Mutating a minibinder against a Hymenobacter DUF4982 protein

A lysine stands out from a glycine-rich loop at the edge of the binding site, near strands bearing hydrophobic side chains. The target is a DUF4982 domain-containing protein from Hymenobacter, possibly a single domain of it, and the binder is a helical miniprotein of 92 residues. All structures and outcomes here are computed, and none has been measured.

Target sequence: MQVLDIIALSPQETFIVGYPDGSVKAGPWELRVNGEPVATVEVTGEAQLEAGRKGKLAPPRAVVCRGPVDKRAIDFTRDEVTLVRLG

Starting binder: NNYGGLSKEKFELLLKTLYDVLLAQFGDPAKAKRIQAAFKKVFQKLGKEDLEEILDFLMDPSKTASSKIIFAAIFLRANGVDIKEVFDLIKQ

Here is the predicted structure of the unmutated complex.
Amino acid sequence: MQVLDIIALSPQETFIVGYPDGSVKAGPWELRVNGEPVATVEVTGEAQLEAGRKGKLAPPRAVVCRGPVDKRAIDFTRDEVTLVRLG
Amino acid sequence: NNYGGLSKEKFELLLKTLYDVLLAQFGDPAKAKRIQAAFKKVFQKLGKEDLEEILDFLMDPSKTASSKIIFAAIFLRANGVDIKEVFDLIKQ
């Protein structure tokens, strides 16, 4: 999946914002920056962000993962950031 | 104008509802107020239907505080708004 941003709201809960290609399966996923692996993340599922169709904007999507993800070296305006399921 | 595409009453409800969610998540009134102000700047530029979708999500009792905050932040991002200010405030 393409990753638009990574948002940590607590030490135990991080949201990886993007558009999954299909269903989100729990398990290990690999965060890649410009094709290079930078981290393995434990995905627990897709965040429940579905809402009714009222506006013109695409519905937001995110996957949830356990623990922190260091994004300090990532420039989302320049880097190609992807999340790939392992296995 | 100052309320995006909503009436004054609905826009104020949106901001109050967002504040309550931010307070529930972070437990810090000053932090919640600063983040609310950052969202307000963007909400003033959105149309009625988009703002009603955000308000409906924030008022949905089946959603967690964290998911409500993420929904609102993603909505800003999808509008091409620089959400760096919001994220910086969240990190504090």

Initially, binder helix 3 lies against that lysine, K54, and its loop. Helix 4 covers target I7, L9, F15, V17, L49 and P60, while helix 5 meets target I7 and L9. Each round is compared with the parent sequence, the best design so far. Mutations are always in the binder, and target residues are marked as such.

Round 1 combines F26S in helix 1 with I74D in helix 4, and the variant is expected to be a weaker binder. F26 only grazes target L9, whereas I74 rests against target V17 and P60. The variant cannot be placed reliably on the target. Burying a carboxylate in a nonpolar patch is a plausible cause, though F26S could also disturb the fold. The parent sequence stays.

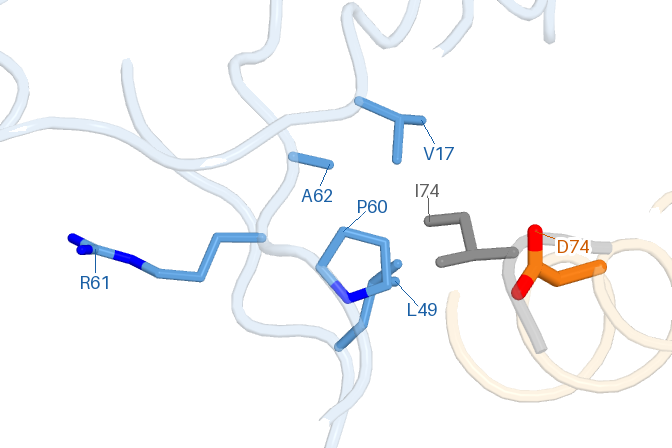
I74D beside target V17, L49 and P60, with the old side chain gray, the new one orange and target residues blue. Throughout, dashed lines are the polar contacts of just the one model drawn; some don't hold up in repeat predictions, and the text doesn't count them.

Round 2 pairs E52L in helix 3 with F75M in helix 4, which together are predicted to be harmless. Position 52 trades a faint contact with target K54 for one with target R53, and methionine loses the packing of F75 against target L57. With nothing gained, neither mutation is kept.

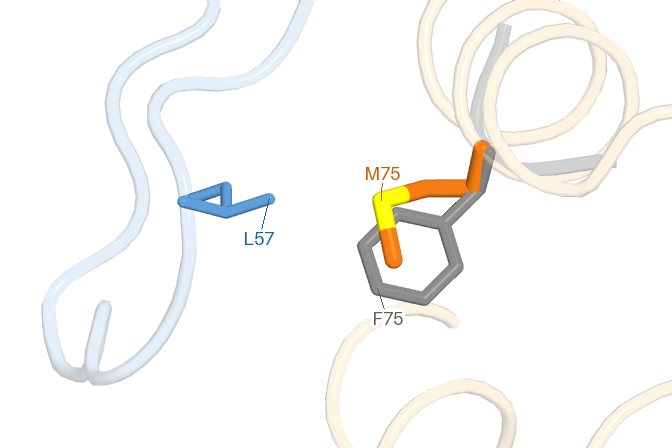
F75M near target L57.

In round 3, E49D and E53D shorten two acidic side chains in helix 3, a change predicted to be helpful. Position 49 still leans on target K54. Where E53 hydrogen-bonds to the backbone of target G55, D53 bonds to the backbones of target K54 and G55 and lies against target R53 and K54. Binder E52 also gains a salt bridge to target K54. The shorter acids may let the loop settle closer, although their effects are not separated. Both enter the parent sequence.

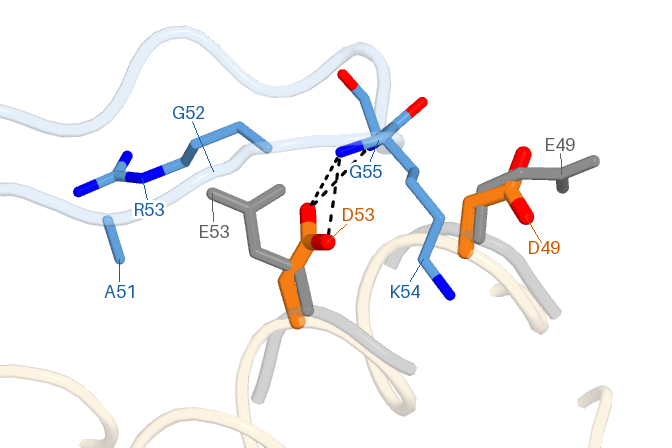
E49D and E53D with target R53, K54 and G55.

Round 4 tests S67P in helix 4 and is expected to give a much weaker binder. Serine merely brushes target Q48 and L49, yet the proline variant has no dependable binding arrangement. Proline lacks a backbone amide hydrogen and probably distorts this central helix. S67 remains.

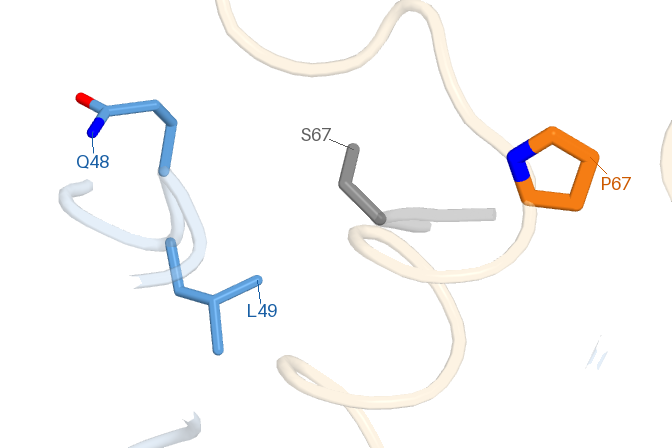
S67P laid onto the earlier design's pose, near target Q48 and L49.

Round 5 puts I69K and R77P into helix 4, and the pair is predicted to be very harmful. In the parent sequence, I69 touches target L9 and R77 hydrogen-bonds to the backbone of target L4. The variant's placement is uncertain. A charge beside leucine, a proline within the helix, or both could be responsible, and both are discarded.

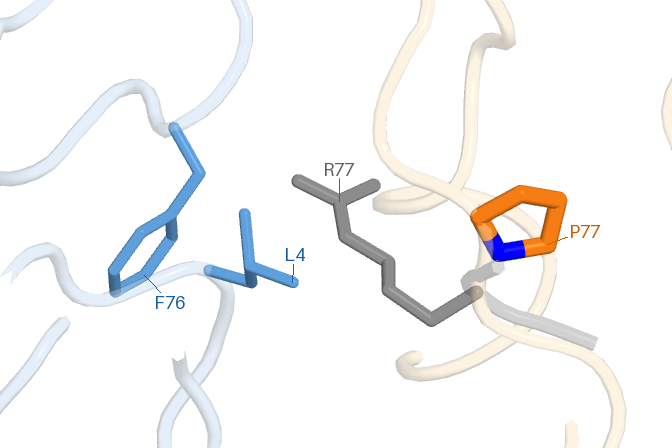
R77P with target L4 and F76.

With F71N in helix 4, the round 6 variant is expected to be a weaker binder. The phenylalanine lies against target L49 and R53. Asparagine still reaches target L49 and adds a hydrogen bond to the backbone of target E50, but binder F57 loses target L49 and A51. The polar bond apparently cannot repay the disrupted hydrophobic cluster, so F71 stays.

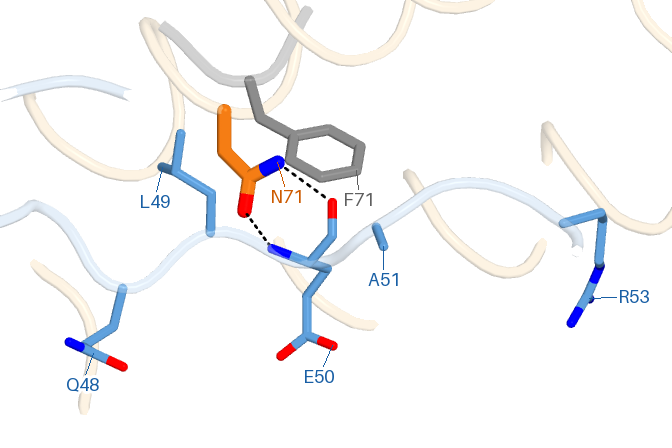
F71N among target L49, E50, A51 and R53.

Round 7 reverses a charge in helix 5 with K91E, which is predicted to be helpful. The original lysine sits close to target K71, putting two positive charges together. Glutamate turns that likely repulsion into a salt bridge, hydrogen-bonds to the backbone of target A8 and touches target I7. E91 is carried forward.

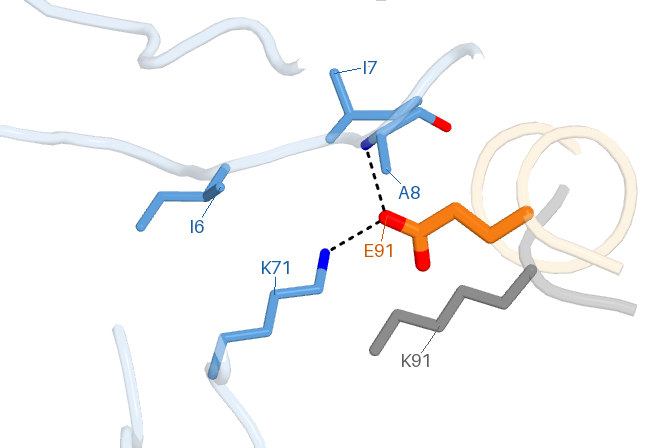
K91E with target I7, A8 and K71.

Round 8 makes F87V, also in helix 5, and the result is expected to be a stronger binder. Phenylalanine spans target D5 and I7, while valine contacts only the isoleucine. Elsewhere, binder I70 regains target I7 and binder S66 forms a hydrogen bond to target E13. Less bulk may let helix 4 seat better against the strands. V87 joins the parent sequence.

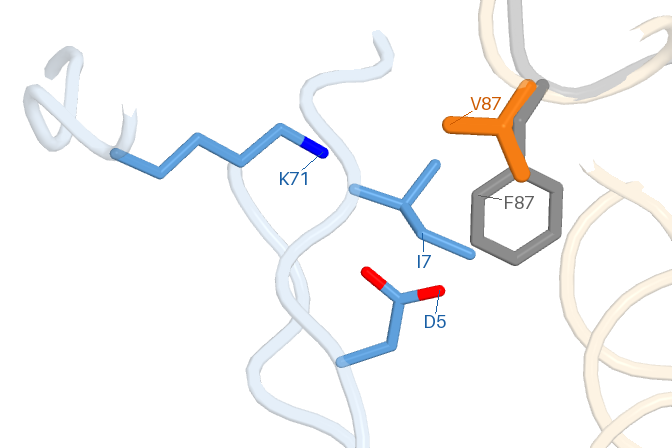
F87V near target D5, I7 and K71.

In round 9, S66N in helix 4 is predicted to make little difference. Either small polar side chain hydrogen-bonds to target E13 and rests on target F15, so they appear to do the same job. Serine is retained.

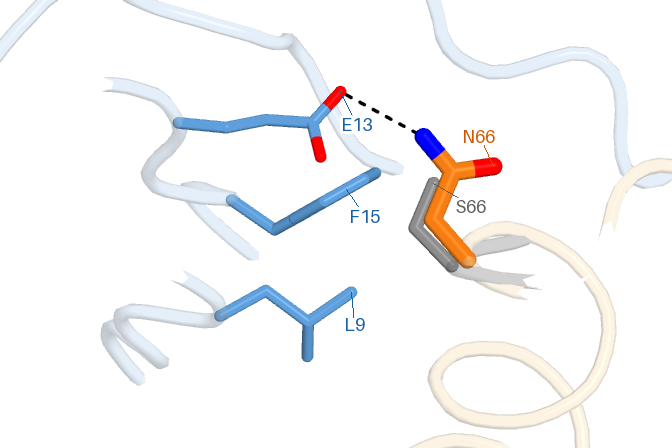
S66N beside target L9, E13 and F15.

Round 10 joins I69W in helix 4 to I90V in helix 5, a combination predicted to be harmful. Tryptophan keeps the contact with target L9 and adds target I7, but valine gives up target L9 and only skims target A8. Binder S66 also loses its bond to target E13. Crowding by the ring or lost packing at position 90 could explain the result. Neither is adopted.

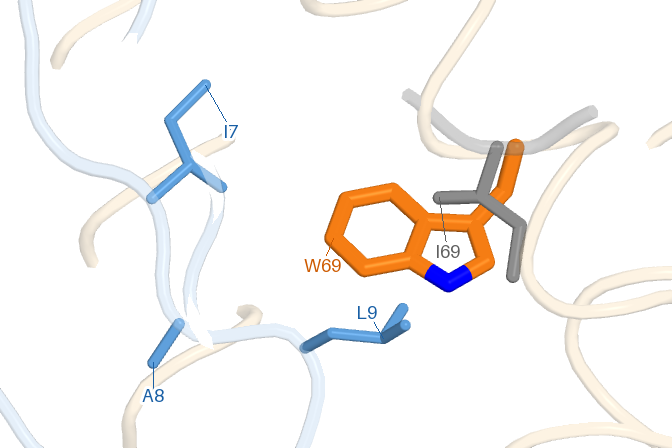
I69W against target I7, A8 and L9.

Round 11 introduces I74A in helix 4, and this variant is expected to be a much stronger binder. Isoleucine contacts target V17, L49 and P60, and alanine keeps only the first. Meanwhile binder R77 gains packing against target L4, and binder I90 against target I7. The local contacts alone do not explain so large a gain, but isoleucine may have been propping the surfaces apart. A74 goes into the parent sequence.

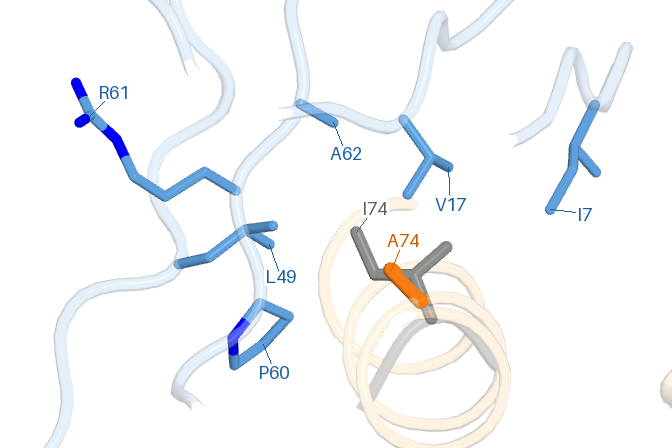
I74A with target I7, V17, L49 and P60.

Round 12 changes helix 4 through A73R and F75V, together predicted to be very harmful. A73 scarcely reaches target I7. Arginine presses against it and forms a salt bridge with target D5, but also approaches the positive target K71. Valine loses the contacts of F75 with target L57 and P60, and binder F71 comes off target L49. Arginine's bulk and charge are plausible culprits, though neither mutation is tested alone. Both are dropped.

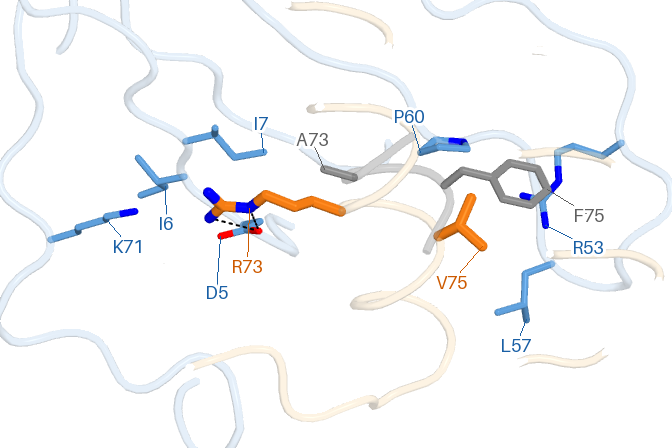
A73R and F75V with target D5, I7, R53, L57, P60 and K71.

For round 13, the mutation is S67N in helix 4, and it is predicted to be harmless. Asparagine makes fuller contact with target L49 than serine does, without a clear benefit, so the parent sequence is unchanged. This tolerance suggests that proline's problem here lies in the backbone.

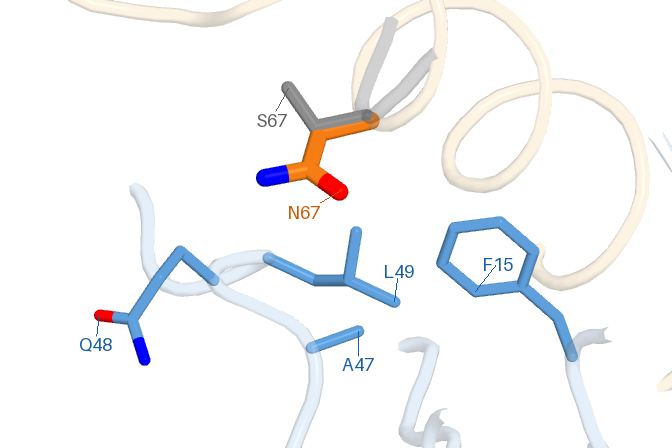
S67N near target F15, Q48 and L49.

Round 14 tries F75I in helix 4, giving what is expected to be a stronger binder. The side chain's contacts move from target L57 and P60 to target R53. That arginine also gains a salt bridge with binder D50 and packing with binder F71, while binder A74 shifts from target V17 to target P60. A compact, branched residue may accommodate the loop better than the ring does. I75 is kept.

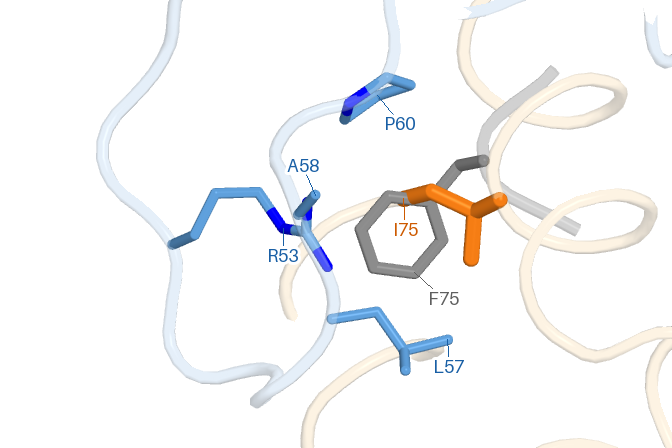
F75I among target R53, L57 and P60.

Round 15 places E91R in helix 5, where it is predicted to be harmful. The salt bridge to target K71 and the backbone bond to target A8 disappear, leaving arginine in marginal contact with the lysine. Both positive residues tried here fare worse than glutamate, which points to charge pairing. E91 stays.

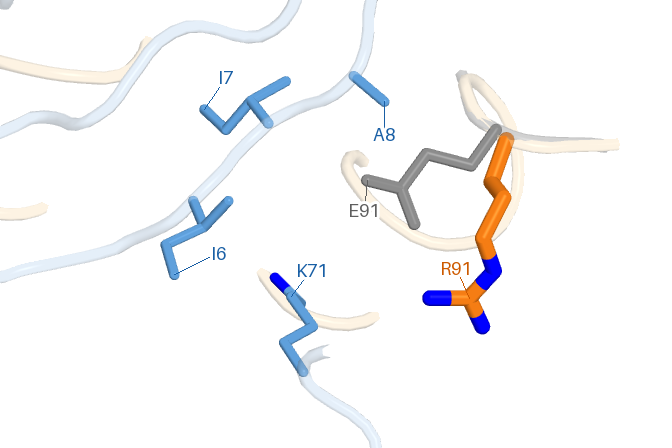
E91R with target A8 and K71.

In round 16, I75T in helix 4 leaves predicted binding about the same. Threonine only grazes target R53 and P60, and binder D50 and D53 lose their salt bridges to that arginine, while binder A78 gains target P60. The branched shape shared with isoleucine may therefore matter more than those particular contacts. The parent sequence keeps I75.

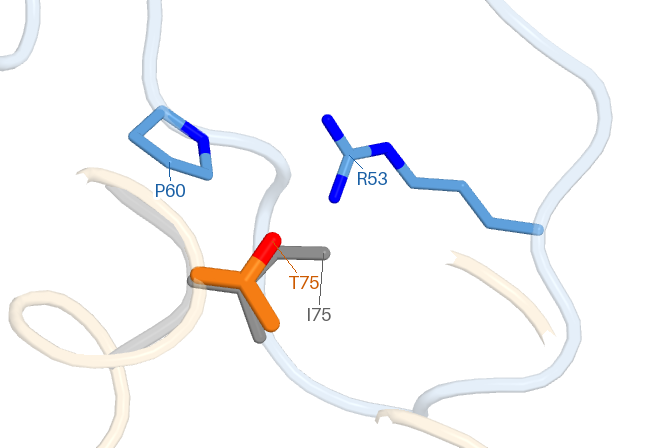
I75T near target R53 and P60.

Round 17 makes K63R in a binder loop, with an effect predicted to be neutral. Lysine hardly meets target Q48 and E50, whereas arginine hydrogen-bonds to both backbones. Binder F71 loses target P60 as binder A78 gains it. The new bonds may merely replace ones to water, and the mutation is not carried forward.

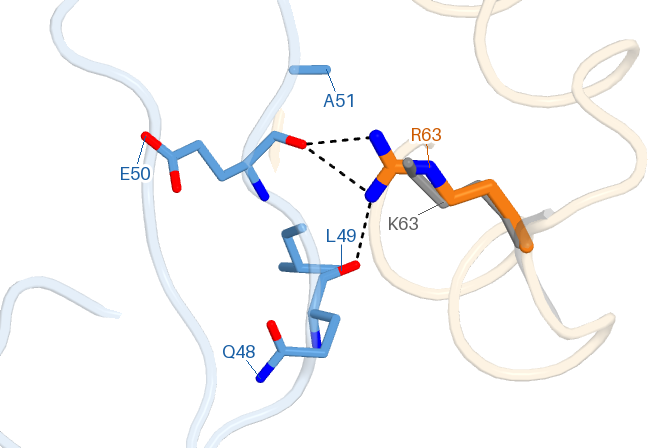
K63R beside target Q48, L49 and E50.

The best design is the round 14 variant, which carries E49D, E53D, I74A, F75I, F87V and K91E. Its interface is modelled confidently, and it is expected to be a much stronger binder than the start.

Final binder: NNYGGLSKEKFELLLKTLYDVLLAQFGDPAKAKRIQAAFKKVFQKLGKDDLEDILDFLMDPSKTASSKIIFAAAILRANGVDIKEVVDLIEQ

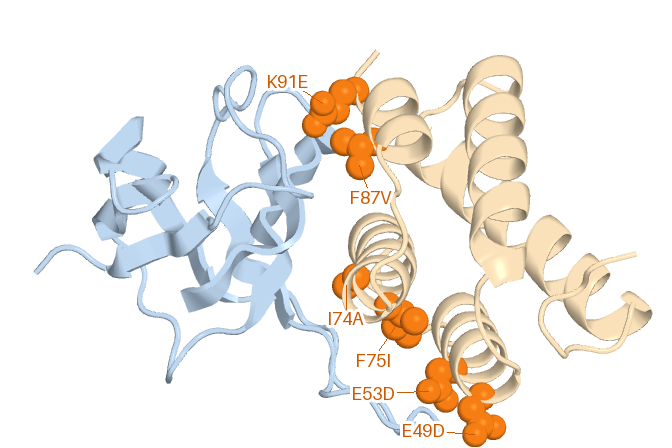
The final complex, with the target pale blue, the binder pale orange and side chains that differ from the start as orange spheres.

For this target, the predictions favor a hydrophobic center without excess bulk. Binder I70 and I90 cover target I7 and L9, while the rings of binder F57 and F71 gather around target L49. Nearby, smaller side chains do better: alanine at binder position 74, valine at 87, and isoleucine or threonine at 75.

Around that center, they favor complementary charges. Acidic binder residues 49, 50, 52 and 53 face target R53 and K54, with aspartates preferred at 49 and 53 as a pair. Binder E91 pairs with target K71, and binder R77 with target D5. Serine or asparagine serves at binder positions 66 and 67. The predictions argue against proline in helix 4, a small polar residue at 71 and a positive charge at 91. Charges at 69, 73 or 74, and tryptophan at 69 with a shorter residue at 90, also look unfavorable, though that evidence comes only from paired mutations.